# Substitutions in an antibody Fv against a paraflagellar rod component

The target was a paraflagellar rod component from Euglenozoa: MPNLCASATFNPPVITILGSALREETIKVMEQRIPASVSTSSSPSKEPIKFLFYPNPDHWRMELSQHFCNDLHKSAVFLAIIEALEGEGWNLRASNSTRDNDSGKETTKLFFARNP

The starting Fv, numbered sequentially along each chain, was: VH: QVQLVQSGAEVKKPGASVKVSCKASGYTLTFLKAHWVRQAPGQGLEWMGRIIIERGDTKYAPRLQDRVTMTRDTSTSTVYMELSSLRSEDTAVYYCARSSFENELYWGQGTTVTVSS VL: DVVMTQSPLSLPVTLGQPASISCKSSQSLLREFGRNKLNWFQQRPGQSPRRLIYWASTRDSGVPDRFSGSGSGTDFTLKISRVEAEDVGVYYCMQSYSDLHTFGQGTRLEIK

A model of the two together, with the target as the first chain:
């Protein structure tokens, strides 16, 4: 049964996707929606923000290194992830959040399963 | 359905080079990795190297590192393997294998390369 | 290089009987998330290789459940619970722990 974990760490935002391959369309939808969810800069970046693939272990990683997310921005990022993945047949099954005591960075993990 | 089609058989003289192509067709998950594996007559499988298609990053088997080059053309969904300074020991069937994540792997039909004087 | 050693190299089997192939690595193949980076491939006569098993025990898509993989660390086993005529061919283990992948020597399975 295919499973997927989308993880978001703030700040700056770093999003990883681990567990299963995604369609090119799903990756592109997230590349559009996630940066749009956090655009509050008076000088938006000219370069498109992309997921990059890394092996060992296989995962996608997106960094929004020039952004700082408040609580509403974080919620918008989670909605963008959830809506894009659910639109491609991935259903949210669980979530958890942790905070690193030393850095104060917050990580939320969203666990998805594919519809049968 | 996903299909990987490799270029046709080649006969080469020692010292020459060969470039084998592997084209993907059919709608599928993004292919992220391509591997090349060869098999000399009557022998086992030998891994030659891989390319991460998105960035063009390569890793080659040490025995072949000075003679092999792997490239890609993302606009045609094609990957290439070039082997230079051919010797008779390079006579083999050359296979491409392409994957997204580890849970998907597809193979081409193989390309026979014969090196003879 | 990670050395992969298969045994036996030749395996005659009676139809309908089980078969077992061993693969040993020169170092542990255990990686992140509890995954053993060991793969099993089948090559039927005249055909391209086909992956049967990845992560030591996960069957690839379309692989019959009579094929199973087990083991951890350095010692791995491929089992065929009931050999069929179509199972004739050569079986390879391969480690994907390192970016420098290596195959075992192969085990030729033949019907007695």

All structures and outcomes were computed predictions, and none was measured in a laboratory.

## VH Tyr55, VH Val101 and VL Leu96

With tyrosine in place of VH Arg55, valine in place of VH Phe101 and leucine in place of VL Ser96, computed binding fell far below that of the starting design. Arg55 had hydrogen-bonded to the backbone of target Phe53, and Phe101 had covered a broad target patch including Phe53 and Trp60. Ser96 had lacked a steady partner. The mutant could not be placed reliably on the target, and no single substitution could be blamed.

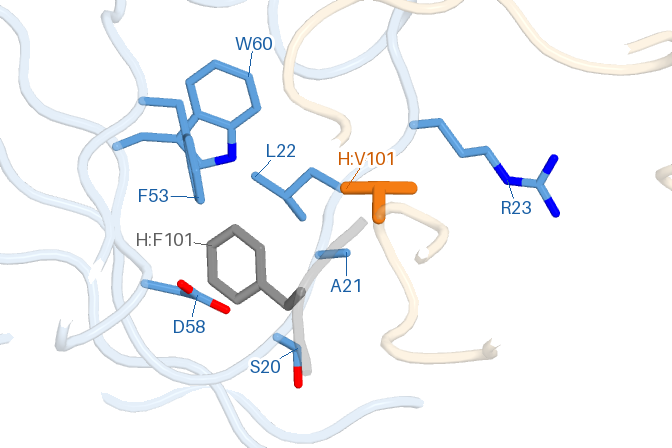
VH Phe101 (old, gray) and valine (new, orange) are overlaid in the earlier pose, near target residues (blue) including Phe53 and Trp60. Each close-up shows one of several predicted models, with close polar atoms joined by dashes; the text goes by what most predictions agree on, which may be fewer bonds.

## VH Asn55, VH Asp102 and VL Gln37

Asparagine in place of VH Arg55, aspartate in place of VH Glu102 and glutamine in place of VL Lys37 sent computed binding sharply down. Besides Arg55's hydrogen bond, the affected contacts were a bond from the Glu102 backbone to target Asp58 and Lys37's faint touch on target Asn56. No dependable complex emerged to show which mattered.

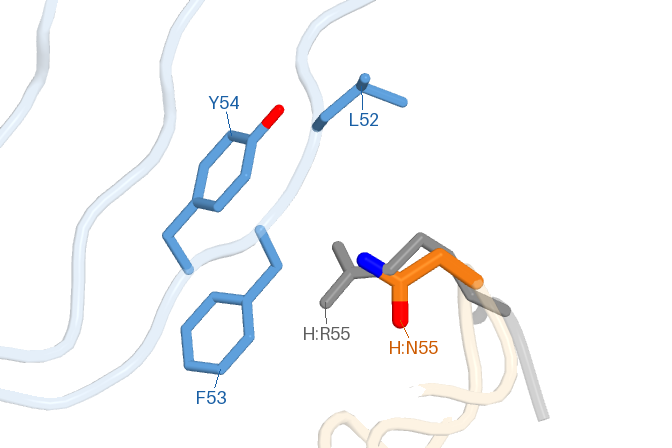
Asparagine replaces VH Arg55 beside target Leu52, Phe53 and Tyr54.

## VH Arg99

Arginine in place of VH Ser99 lowered computed binding greatly. The serine had made no lasting target contact, and the mutant's placement was uncertain. A long, charged side chain may have been hard to accommodate in this version of the interface.

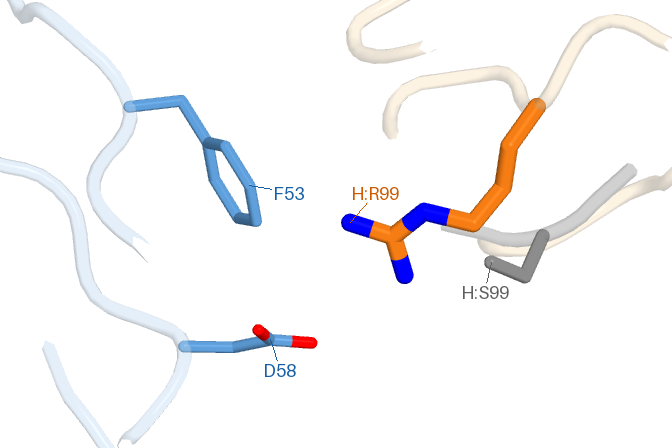
Arginine replaces VH Ser99 near target Phe53 and Asp58.

## VH Lys55

Computed binding went down with lysine in place of VH Arg55. The mutant gave no trustworthy structure of the complex. Because lysine preserved the charge, arginine's reach or its flat, hydrogen-bonding guanidinium group probably mattered at the backbone of target Phe53.

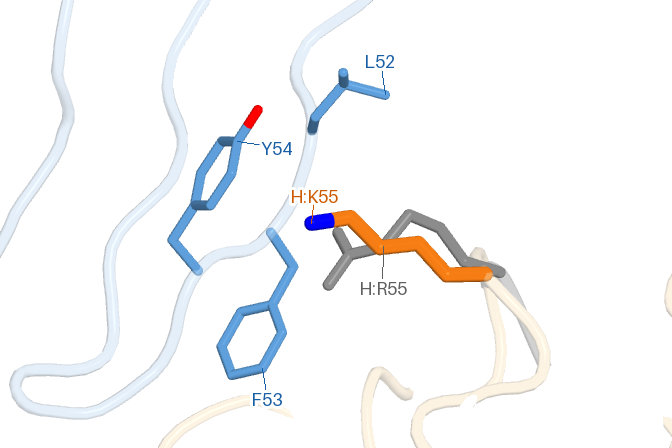
Lysine replaces VH Arg55 beside target Leu52, Phe53 and Tyr54.

## VH Val52 and VL Lys31

Valine in place of VH Ile52, with lysine in place of VL Arg31, reduced computed binding. Ile52 had rested against target Phe53 and Pro55, and Arg31 against target Asn56. Both substitutions shortened a contacting side chain, but their effects could not be separated, and the new contacts were unresolved.

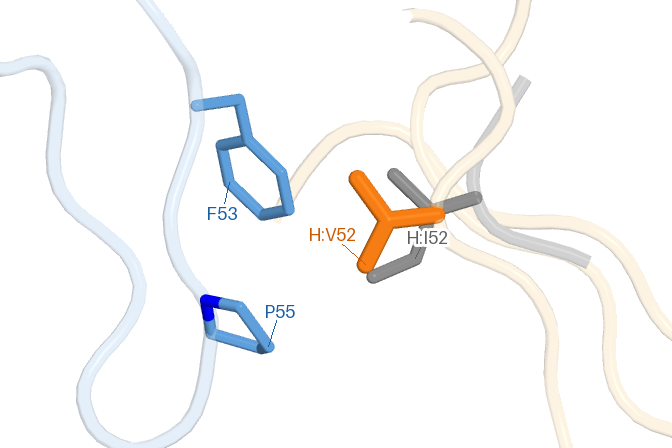
Valine replaces VH Ile52 next to target Phe53 and Pro55.

## VH Gln54 and VH Arg99

With glutamine in place of VH Glu54 and arginine in place of VH Ser99, computed binding went up, and this mutant replaced the starting design as the running best. Glu54 had simply leaned on target Leu52. Gln54 kept that contact and hydrogen-bonded to the backbone of target Phe51 and Phe53, plausibly because an amide can donate as well as accept hydrogen bonds. Arg99 formed a salt bridge with target Asp58, and VH Thr30 settled against target Glu24.

Arg99 alone had been strongly unfavorable, so Gln54 made the difference when that arginine was present. Gln54 was not tested by itself.

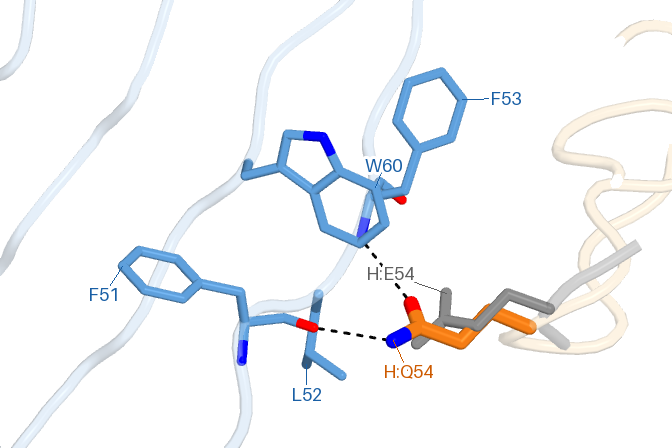
Glutamine replaces VH Glu54 near target Phe51, Leu52, Phe53 and Trp60.

## VH Ile54 and VL Asn98

Isoleucine in place of VH Gln54 and asparagine in place of VL Ser98 brought a steep drop in computed binding. Ser98 had only grazed target Asn56, whereas Gln54 had made hydrogen bonds that an isoleucine side chain cannot form. Their loss was the likelier cause, although no reliable complex was available to confirm it.

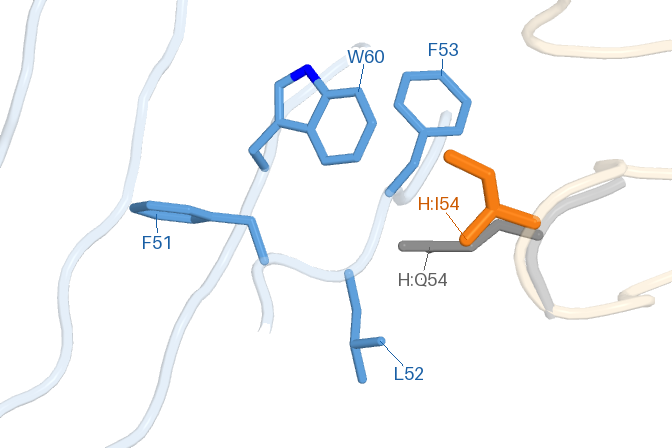
Isoleucine is overlaid on VH Gln54 in the earlier pose, near target Phe51, Leu52 and Phe53.

## VH Tyr33 and VH Val101

Tyrosine in place of VH Lys33 and valine in place of VH Phe101 left computed binding about level, and neither was kept. Tyr33 stayed against target Phe53 and exchanged lysine's salt bridge to target Asp58 for a hydrogen bond and packing. Phe101 had touched target Ala21, Leu22, Phe53 and Trp60, while valine reached only Trp60. A gain at one site may have masked a loss at the other.

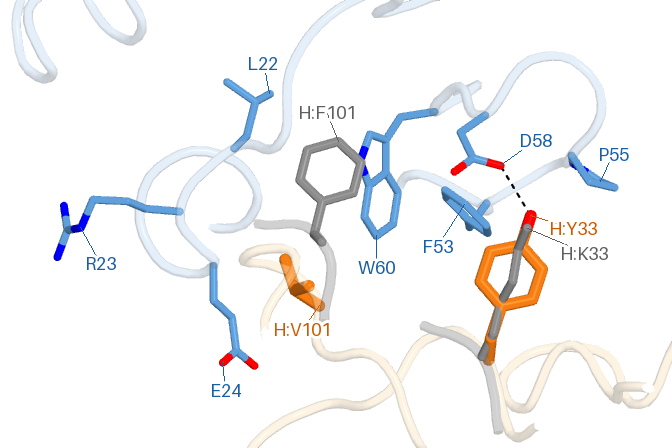
Tyrosine replaces VH Lys33 and valine replaces VH Phe101 near target Phe53, Asp58 and Trp60.

## VH Lys30

Computed binding fell a long way with lysine in place of VH Thr30. Threonine had packed against target Glu24 and hydrogen-bonded to it. Lysine offered a complementary charge, yet the mutant found no convincing position on the target, suggesting that fit counted for more than charge here.

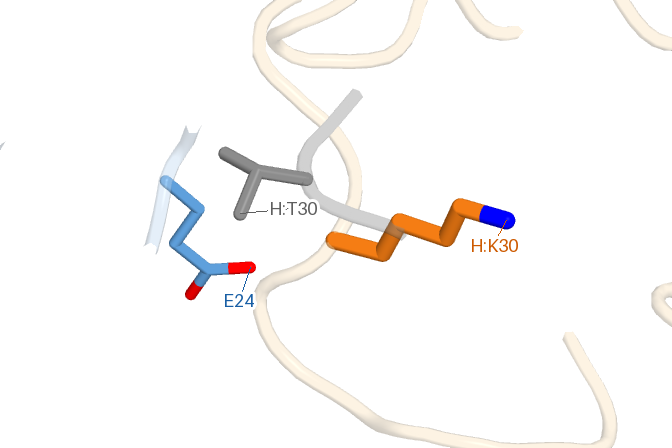
Lysine replaces VH Thr30 beside target Glu24.

## VH Leu33

Leucine in place of VH Lys33 raised computed binding greatly and joined the running best. Leucine retained the contact with target Phe53 but gave up the salt bridge to target Asp58. With VH Arg99 already serving that aspartate, a nonpolar neighbor for the aromatic ring was probably worth more than another positive charge.

The surroundings also shifted. VH Arg55 gained contact with target Leu52, VH Phe101 traded target Ala21 for Glu24, VL Arg31 hydrogen-bonded to target Asn56, and VH Ile52 lost touch with target Phe53.

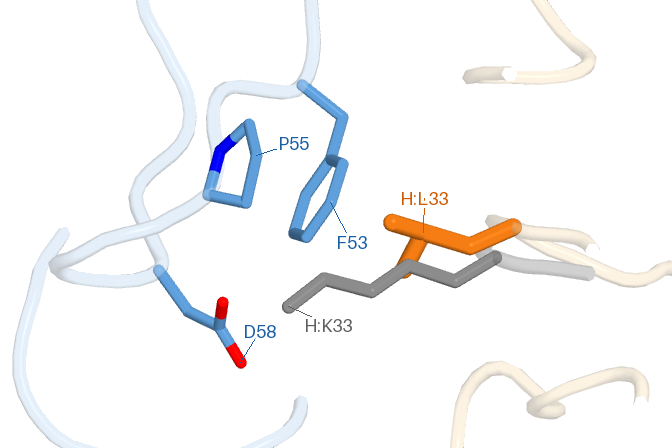
Leucine replaces VH Lys33 near target Phe53, Pro55 and Asp58.

## VH Asn28, VH Val52 and VL Ile35

Asparagine in place of VH Thr28, valine in place of VH Ile52 and isoleucine in place of VL Arg35 moved computed binding up, and all three entered the running best. Val52 lay against target Pro55, as isoleucine had. Neither residue at VH position 28 engaged the target steadily, and Ile35 lost arginine's glancing contact with target Gly19. These contacts did not explain the gain.

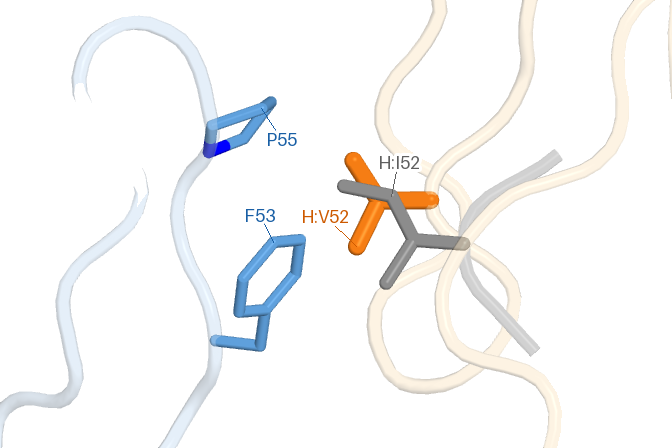
Valine replaces VH Ile52 next to target Phe53 and Pro55.

## VH Tyr101

Computed binding held steady with tyrosine in place of VH Phe101, so phenylalanine stayed. Both rings met target Glu24 and Trp60, with tyrosine touching target Ile27 instead of Arg23. The site apparently tolerated a hydroxyl group without profiting from it.

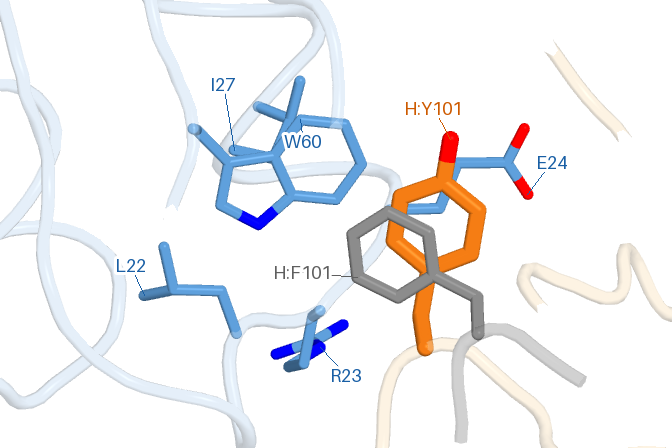
Tyrosine replaces VH Phe101 near target Arg23, Glu24, Ile27 and Trp60.

## VH His30 and VH Phe99

With histidine in place of VH Thr30 and phenylalanine in place of VH Arg99, computed binding declined. Histidine preserved threonine's hydrogen bond and packing with target Glu24. Phe99, however, lost the salt bridge to target Asp58 and found no steady partner, making it the more probable cause. VH Phe101 also lost contact with target Arg23.

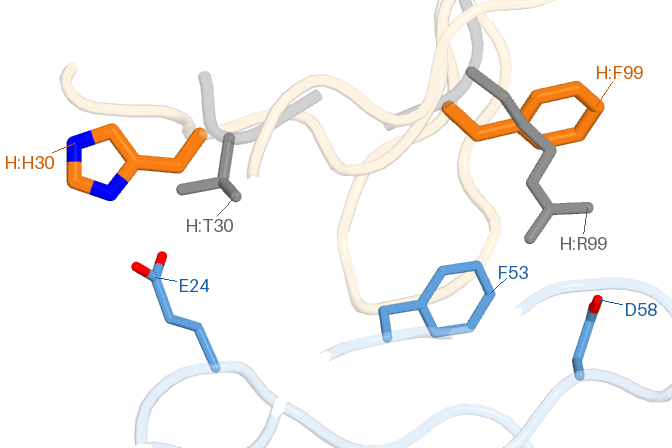
Histidine replaces VH Thr30 and phenylalanine replaces VH Arg99 near target Glu24, Phe53 and Asp58.

## VH Leu55 and VL Leu31

Leucine in place of both VH Arg55 and VL Arg31 drove computed binding far down. Leu55 still lay against target Leu52 and Tyr54 but could not hydrogen-bond to the target Phe53 backbone. Leu31 lost the bond to target Asn56, and VH Gln54 lost its bond to target Phe51. Packing alone seemed a poor replacement for these polar contacts.

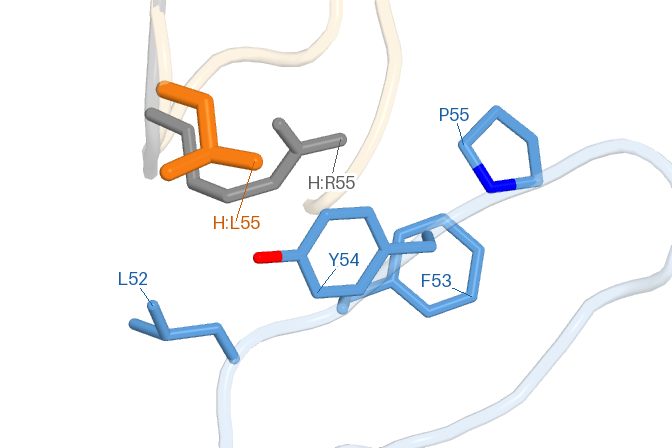
Leucine replaces VH Arg55 beside target Leu52, Phe53, Tyr54 and Pro55.

## VL Tyr96

Tyrosine in place of VL Ser96 left computed binding essentially unchanged and was not carried forward. Both residues merely brushed target Asn56, so the larger side chain added no appreciable contact.

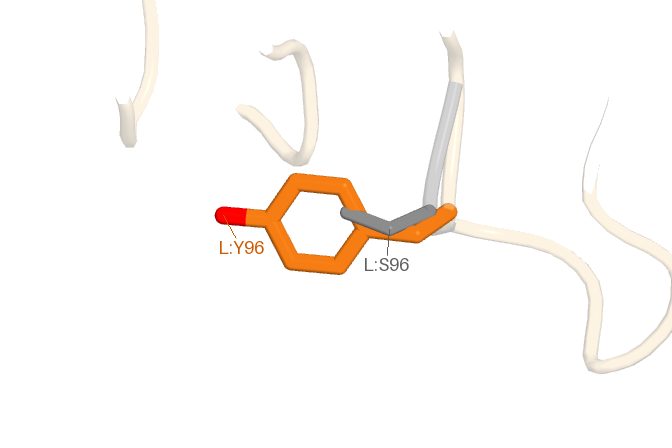
Tyrosine replaces VL Ser96, with no target residue close enough to be drawn.

## VH Thr52 and VL Leu97

Threonine in place of VH Val52 and leucine in place of VL Tyr97 took computed binding down. Thr52 still met target Pro55, and Leu97, like tyrosine, only skimmed target Asn56, but VL Arg31 lost its hydrogen bond to that asparagine. Either this loss or a polar hydroxyl beside the proline ring could have been responsible.

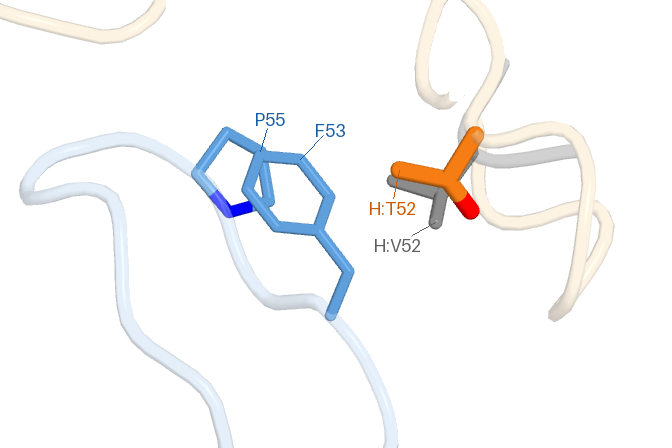
Threonine replaces VH Val52 next to target Phe53 and Pro55.

## VH Trp33, VH Tyr52 and VL His35

With tryptophan in place of VH Leu33, tyrosine in place of VH Val52 and histidine in place of VL Ile35, computed binding dropped steeply. Leu33 had fitted against target Phe53 and Pro55, and Val52 against the same proline, while Ile35 had made no steady contact. The large VH rings may have crowded this patch, but the complex was too uncertain to tell.

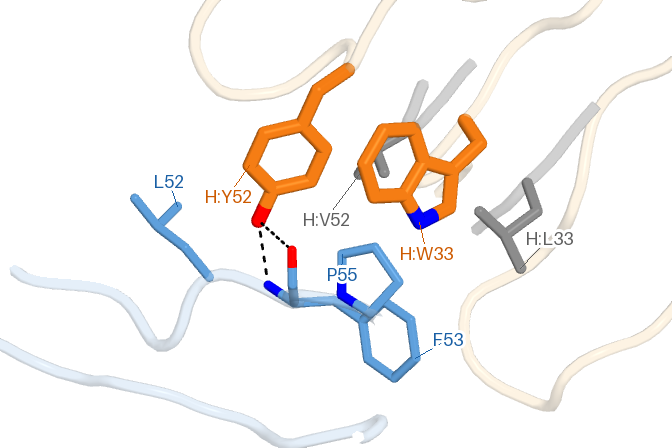
Tryptophan replaces VH Leu33 and tyrosine replaces VH Val52 near target Leu52, Phe53 and Pro55.

## The substitutions carried forward

The best design overall contained VH Asn28, Leu33, Val52, Gln54 and Arg99, together with VL Ile35. Its interface was confidently modelled, and its computed binding was far above that of the starting design.

Its sequence was: VH: QVQLVQSGAEVKKPGASVKVSCKASGYNLTFLLAHWVRQAPGQGLEWMGRIVIQRGDTKYAPRLQDRVTMTRDTSTSTVYMELSSLRSEDTAVYYCARRSFENELYWGQGTTVTVSS VL: DVVMTQSPLSLPVTLGQPASISCKSSQSLLREFGINKLNWFQQRPGQSPRRLIYWASTRDSGVPDRFSGSGSGTDFTLKISRVEAEDVGVYYCMQSYSDLHTFGQGTRLEIK

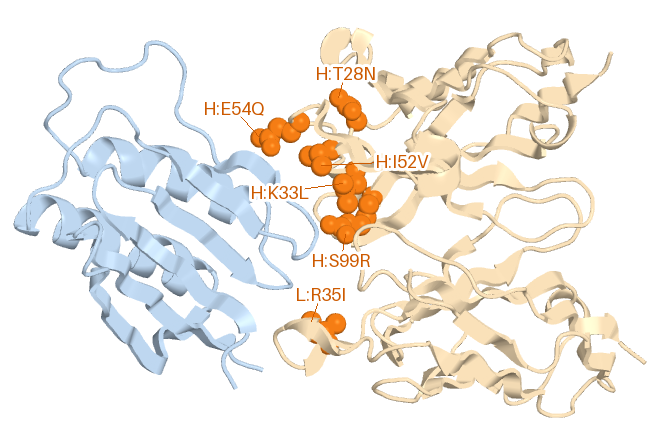
The whole complex shows the target in pale blue and the Fv in pale orange, with side chains that differ from the start as orange spheres.

## What the predictions favored

The predictions favored nonpolar packing around target Phe53, Pro55 and Trp60. It came from modest aliphatic side chains at VH Leu32, Leu33 and Val52, and from either phenylalanine or tyrosine at VH position 101, where valine was tolerated alongside VH Tyr33. VL Phe33 and Trp55, which were never varied, extended the contact to target Leu18 and Ser20, respectively.

Around this patch, the predictions favored specific polar partners: an amide at VH Gln54 and a guanidinium at VH Arg55 for the target backbone at Phe51 and Phe53, VH Thr30 for target Glu24, and VL Arg31 for target Asn56. VH Arg99 supplied a positive charge for target Asp58, but was favored only in company with VH Gln54.

Lysine was best avoided at VH positions 30 and 55, and at 33 once Gln54 and Arg99 were present. Mutants with several substitutions also argued, less directly, against replacing the polar partners with hydrophobic residues or placing bulky rings at VH positions 33 and 52 together.